# Mutating a minibinder against Immunity protein 53

The target is Immunity protein 53 of a polymorphic toxin system from Actinoplanes xinjiangensis.

Target sequence: MRYLIFFETPDGGWRVPRQTLMTRLSTDWPGATLVPAAEMGVTRQRDVGWTYAEDGADIEGWSATDGSGISLEGDDDLTARFAAWYRSLVPDGITVRFSDEMYSFDVEVPAGASPGEVAELLRTS

Starting binder: MLKATKKPLSENVVEVTAEDEDIKLTLTRKKNSSVGILKYKDDDDDIFPVRFKVDGDRIKIIGPLDNVDLKIVN

Predicted starting complex, target first:
């Protein structure tokens, strides 16, 4: 299952800066492998990629080129931890959505949400 | 301009699919939202949030490089 974490801002407001994302990935997720941006098929929607593995679980992430969000695929507990972490990069006043690709799971991530709180949202929604 | 068809997935969620000889894409959107989920069917790893605008039977997907214009035909 692939998940997305993104903002709903009119007119393309605030964005997570690329350098902030890369620095925080390296600092907050030791051992993550950053994947250089690569040209993609019909559009260049991918910007920064990463993989992370812990105790036999793994996850892959990609940021959108316009900085509007990320996609995640892999272990559900790692997904919840990355979602909470990504929320911490976004100003408190910006609404952050966490959803699957079909909108069958679709929740807001509250400012300051812990990984456990996000994991509970993922389990119960 | 790509010709697109829409399909309700639930009360508040619509799937819009457009295709030509080179690409096939799906925009999954909620009613009354300006952000949706774009997926290219030829690359399962190319799924991202996008902004879009609706004007009658037309949808403009706002891309990082080029916009994609759709026309709903059903």

Every structure and outcome here is a computer prediction, with no laboratory measurement behind it.

## Round 1

With Val13→Gly and Glu15→Phe in its second strand, does the binder hold the target about as well as before? No, it is predicted to bind worse. Val13 rests against target Tyr103, while glycine has no side chain to offer, and Phe15 finds no steady partner. Two other binder contacts with Tyr103 also vanish, suggesting that this ring needs covering.

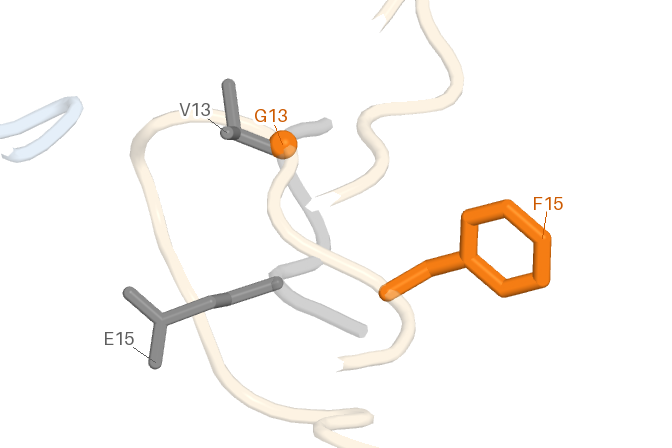
Val13→Gly and Glu15→Phe, old binder overlaid on the new pose, with old side chains gray, new ones orange and no target residue (blue in the close-ups) near enough to draw. Here and below, any dashes link polar atoms that lie close in one sampled model; the discussion ignores those that don't recur across predictions.

## Round 2

Do Lys30→Leu and Tyr40→Asn gain or lose affinity? They lose a great deal of predicted affinity, and no reliable pose emerges. Lys30, in strand 3, lies against target Tyr103 and forms a salt bridge with target Asp106, which leucine cannot do. Tyr40 only grazes the target, making the lysine the likelier cause.

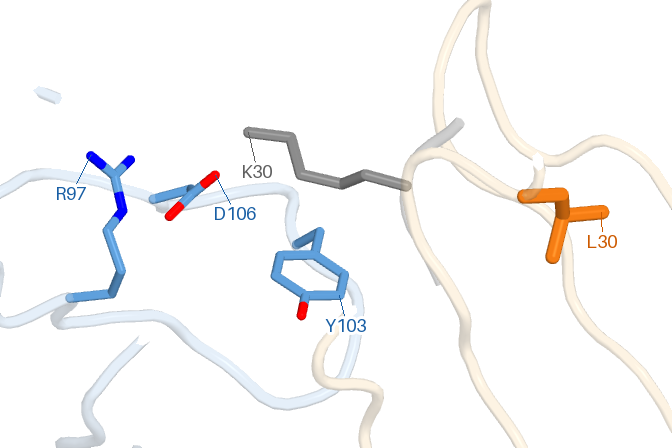
Lys30→Leu overlaid on the earlier pose, with target Arg97, Tyr103 and Asp106.

## Round 3

Would Leu9→Phe, Gly36→Ser, Tyr40→Arg and Asp45→Thr strengthen the grip? No, the modelled grip is far weaker, with no trustworthy pose. The original residues only brush target Met102, Tyr103, Gln45 and Arg2, respectively, so their contacts do not explain the drop.

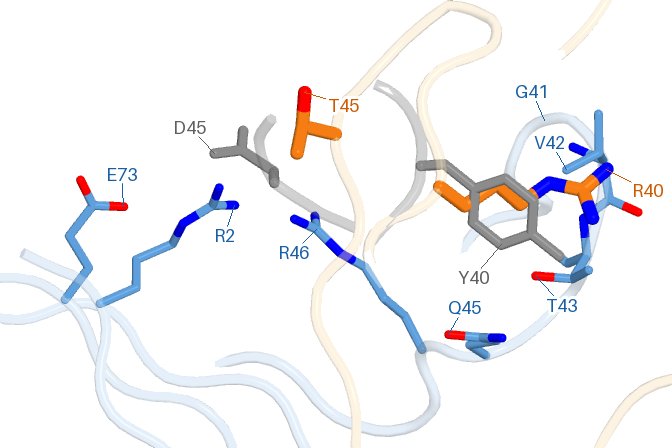
Asp45→Thr and Tyr40→Arg overlaid on the earlier pose, with target Arg2, Thr43, Gln45 and Arg46.

## Round 4

Do Asp45→Glu, Phe48→Tyr, Arg51→Ile and Pro64→Gln sacrifice binding strength? Yes, predicted strength falls. Phe48, in strand 5, covers a target patch spanning Gln45, Arg46, Trp62, Ser63 and Ala64, but tyrosine keeps only Gln45, perhaps because its hydroxyl fits poorly. Position 51 loses its contacts too. Glu45 gains a backbone hydrogen bond to target Arg2 and Gln64 reaches target Asp66, apparently without compensating.

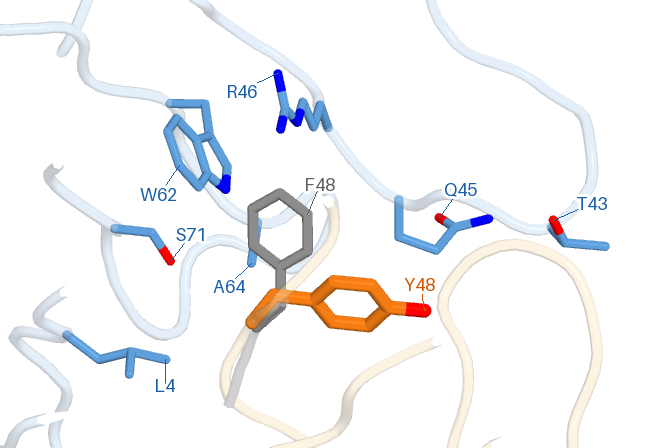
Phe48→Tyr with target Gln45, Arg46, Trp62 and Ala64.

## Round 5

Does a variant with Phe48→Lys and Pro49→Arg match the best design so far? No, computed binding is far worse, and the pose is uncertain. Pro49 sits on the target's greasy Leu4 and Phe6. Two nonpolar contact residues become long, positive ones, probably a poor match for both that surface and nearby target Arg46.

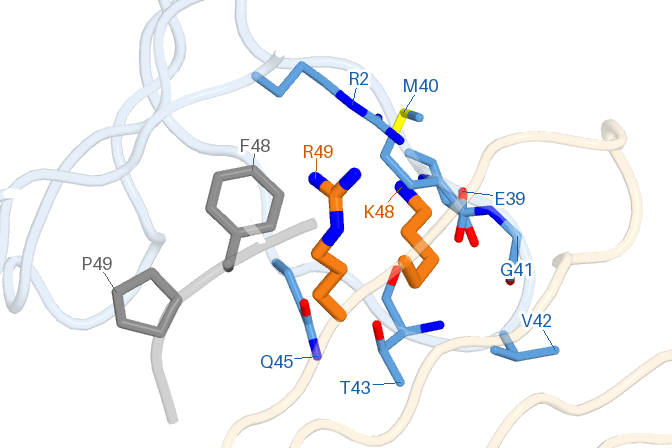
Phe48→Lys and Pro49→Arg overlaid on the earlier pose, with target Arg2, Thr43 and Gln45.

## Round 6

Do Thr28→Val and Asp44→Ser raise or lower affinity? They raise predicted affinity, and both are kept. In strand 3, valine swaps threonine's hydroxyl for a methyl and touches target Met102 as well as Tyr103, plausibly suiting these largely nonpolar neighbors. Ser44, in a loop, skims target Thr43, and binder Ile47 picks up target Ser71. Either mutation could be responsible.

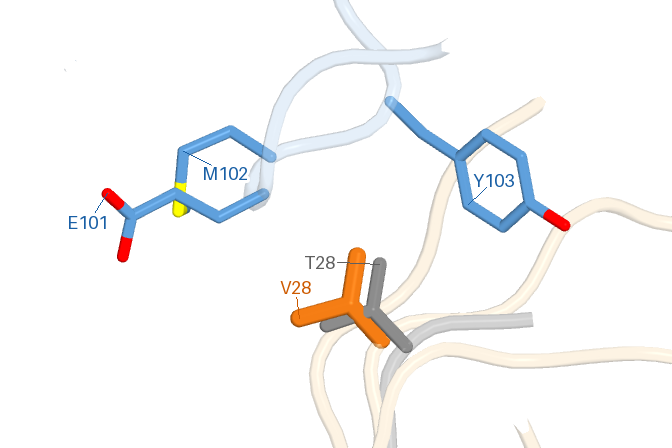
Thr28→Val with target Glu101, Met102 and Tyr103.

## Round 7

Would Lys30→Gln and Pro49→Leu tighten the binder's hold? No, the predicted hold is much weaker, without a dependable pose. Position 30 again loses the charge that pairs with target Asp106. Leucine remains nonpolar, but may not fit against target Leu4 and Phe6 as proline's compact ring does.

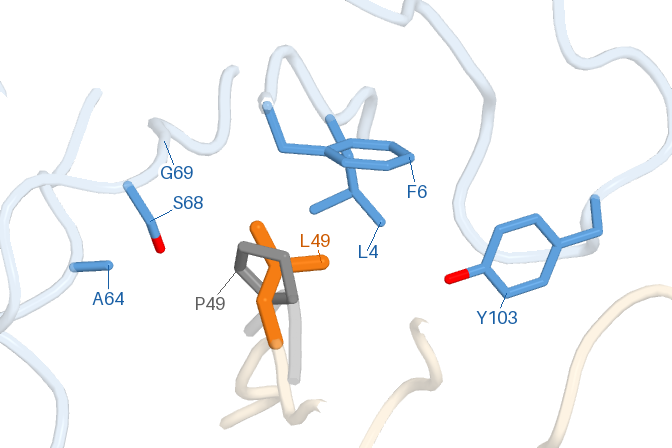
Pro49→Leu with target Leu4, Phe6 and Tyr103.

## Round 8

Do Val35→Ile, Asp46→Glu, Ile62→Ser and Pro64→Leu cost binding strength? No, modelled strength improves, and all four carry forward. Asp46, in strand 5, forms a salt bridge with target Arg46. The longer glutamate instead hydrogen-bonds to the backbone of target Arg44, Gln45 and Arg46, so its reach may help, though it is not tested alone.

Ile35 preserves valine's contacts with target Phe6, Glu8 and Tyr103, Leu64 shifts from target Thr65 to Gln45, and Ser62 has no steady contact. Binder Asp42 gains a salt bridge with target Arg44, while a few packing contacts lapse.

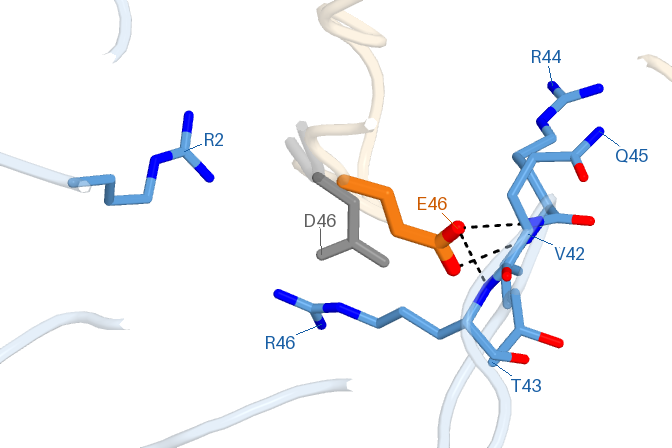
Asp46→Glu with target Thr43, Arg44, Gln45 and Arg46.

## Round 9

Do Asp42→Gly and Ile47→Val leave binding about the same? No, the variant is predicted to bind better and becomes the best design so far. Gly42 gives up the loop's salt bridge with target Arg44, and Val47, in strand 5, keeps target Arg2 and Leu4 but loses Glu101. Binder Glu46 gains a salt bridge with target Arg46, yet these mixed changes offer no clear explanation.

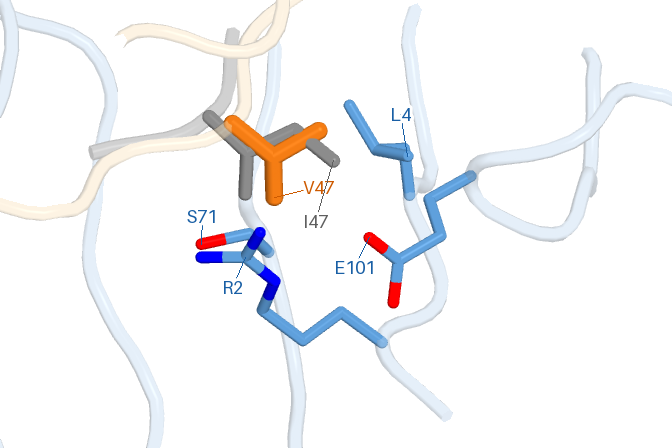
Ile47→Val with target Arg2, Leu4, Ser71 and Glu101.

## Round 10

Is affinity gained or lost with Arg29→Asp and Ile37→Leu? Much of the computed affinity is lost. Ile37, in strand 4, spans target Leu4, Glu101 and Tyr103, whereas leucine, branching farther from the backbone, misses Leu4. Binder Val28 also loses target Met102, and Lys30 loses target Tyr103. Side-chain shape may matter, though reversing the charge at the barely engaged position 29 could contribute.

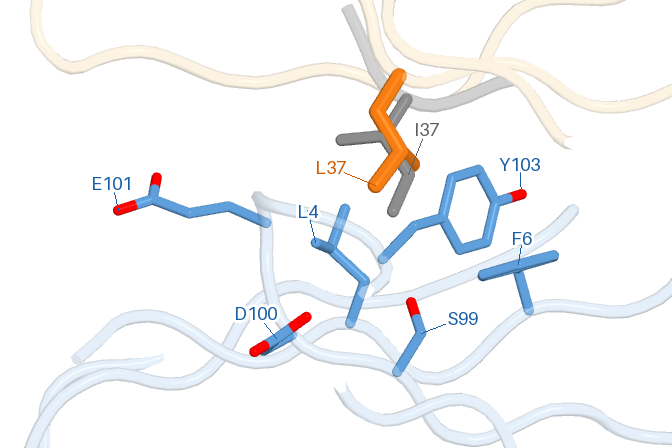
Ile37→Leu with target Leu4, Phe6, Glu101 and Tyr103.

## Round 11

Would Lys39→Ser and Glu46→Asp strengthen binding? No, they weaken it in the prediction. Lys39, in strand 4, reaches the target's acidic Glu101, while short, neutral serine merely grazes target Arg2. Asp46 retains the salt bridge with target Arg46 and hydrogen-bonds to target Thr43, pointing more toward the lysine as the cause. Binder Ser34 also loses its hydrogen bond to target Glu8.

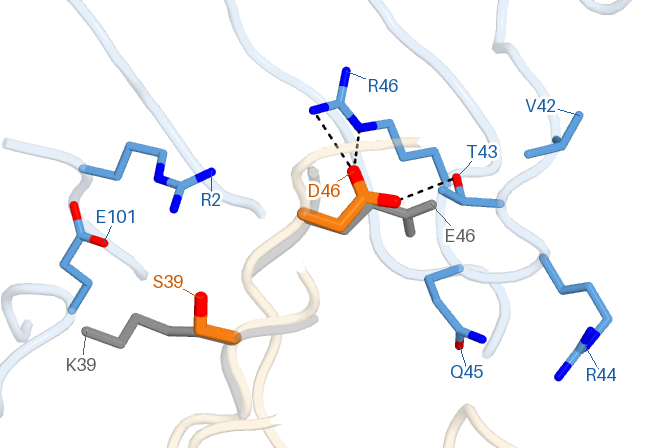
Glu46→Asp and Lys39→Ser with target Arg2, Thr43, Arg46 and Glu101.

## Round 12

Do Asp43→Tyr and Asp45→Gly give up binding strength? Yes, predicted strength drops sharply. Asp45, in strand 5, by now forms a salt bridge with target Arg2, and glycine offers only a backbone hydrogen bond. Tyr43 loses the loop's contact with target Val42, and the Ser34 hydrogen bond disappears again. Removing two negative charges near the target's arginines is a plausible cause.

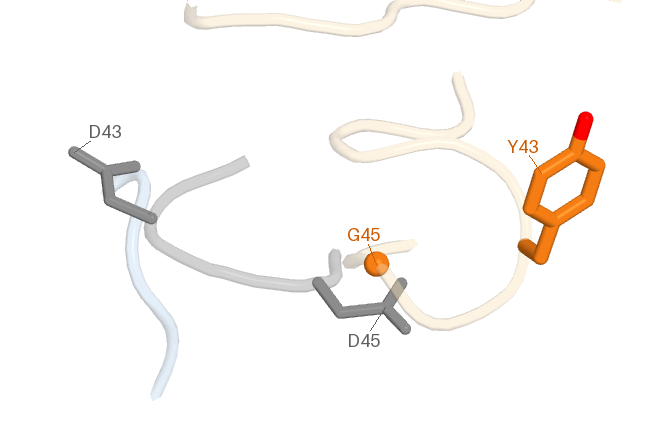
Asp43→Tyr and Asp45→Gly, old binder overlaid on the new pose, with no target residue near enough to draw.

## Round 13

With Ile23→Val, Leu38→Phe and Phe52→Glu, does the variant bind about as well as the best design so far? It does better in the prediction, and all three are adopted. None of these positions steadily touches the target, before or after, so the effect is presumably indirect. Binder Asp45 adds a backbone hydrogen bond to target Arg2, while Pro49 and Leu64 regain target Leu4 and Gln45, respectively.

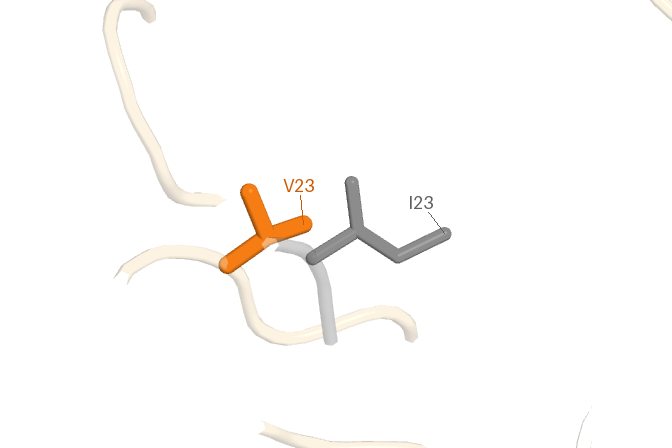
Ile23→Val, with no target residue near enough to draw.

## Round 14

Do Ile35→Val, Asp45→Pro and Phe48→Gln add or remove affinity? They remove much of the expected affinity, leaving no credible pose. Valine at 35 made the same contacts as isoleucine earlier, so suspicion falls on the others. Proline lacks both the charge that pairs with target Arg2 and a backbone NH, and glutamine replaces the ring against target Gln45 with a polar group.

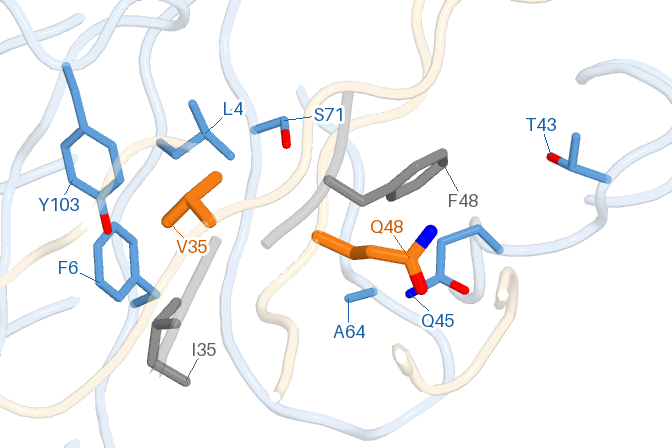
Ile35→Val and Phe48→Gln overlaid on the earlier pose, with target Phe6, Gln45 and Tyr103.

## Round 15

Would Val13→Phe, Lys39→Ala, Glu46→Phe and Gly63→Gln improve the grip? No, the modelled grip weakens greatly, and the binder cannot be placed reliably. Ala39 cannot keep the salt bridge with target Glu101, nor Phe46 the side-chain hydrogen bond to target Thr43. Phe13 may crowd target Tyr103, while Gly63 only skims the target. The blame cannot be divided.

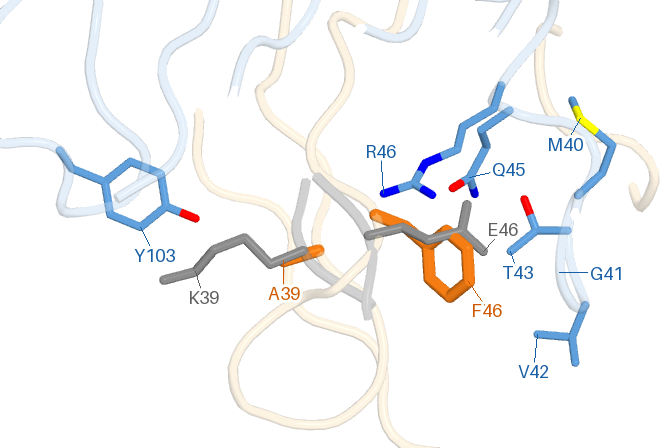
Glu46→Phe and Lys39→Ala with target Thr43, Gln45, Arg46 and Tyr103.

## Round 16

Do Arg29→Phe, Ile37→Val and Phe48→Leu sacrifice strength? Yes, computed strength declines. Position 29 still grazes target Tyr103, Val37 keeps isoleucine's partners, and Leu48 adds target Arg46, Trp62 and Ala64. Binder Val28 loses target Met102 and Leu64 loses target Gln45, but other contacts appear, so the cause is unclear. Touching more residues does not guarantee a better prediction.

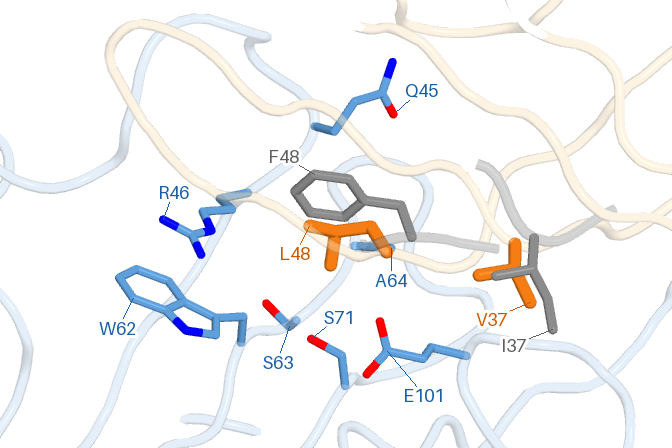
Phe48→Leu and Ile37→Val with target Gln45, Arg46, Trp62, Ala64 and Glu101.

## What the predictions favor

The best design overall comes from round 13 and also carries the mutations of rounds 6, 8 and 9. It is predicted to bind far better than the start, with a confidently modelled interface.

Final binder: MLKATKKPLSENVVEVTAEDEDVKLTLVRKKNSSIGIFKYKGDSDEVFPVREKVDGDRIKISGLLDNVDLKIVN

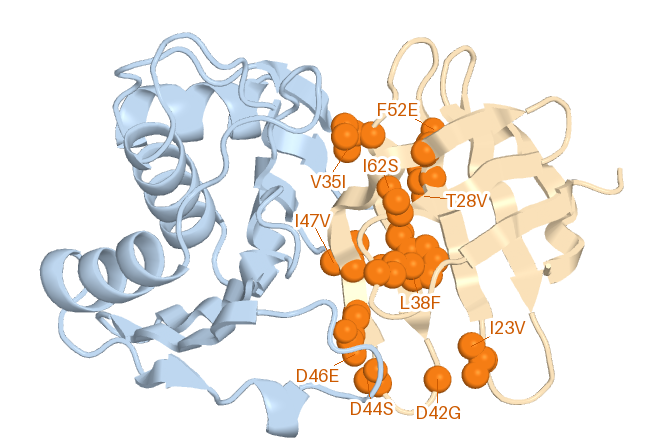
The final complex, target pale blue and binder pale orange, with side chains that differ from the start as orange spheres.

Since mutations always come in groups, each preference is an inference. The predictions favor a close-fitting nonpolar cover for target Leu4, Phe6, Met102 and Tyr103, supplied by the binder's Val13, Val28, Ile35, Ile37, Val47 and Pro49. Ile35 also makes a backbone hydrogen bond to Tyr103. Against target Gln45, they favor phenylalanine at binder position 48, with Leu64 alongside.

Around this core, they favor complementary charges: binder Lys30 and Lys39 for target Asp106 and Glu101, binder Asp45 for target Arg2, and binder Glu46 for the target loop from Thr43 to Arg46.

They disfavor removing those charges, putting polar or positive groups at binder positions 48 and 49, and greatly resizing position 13. Even conservative swaps at 37 and 48 appear only in variants predicted to bind worse.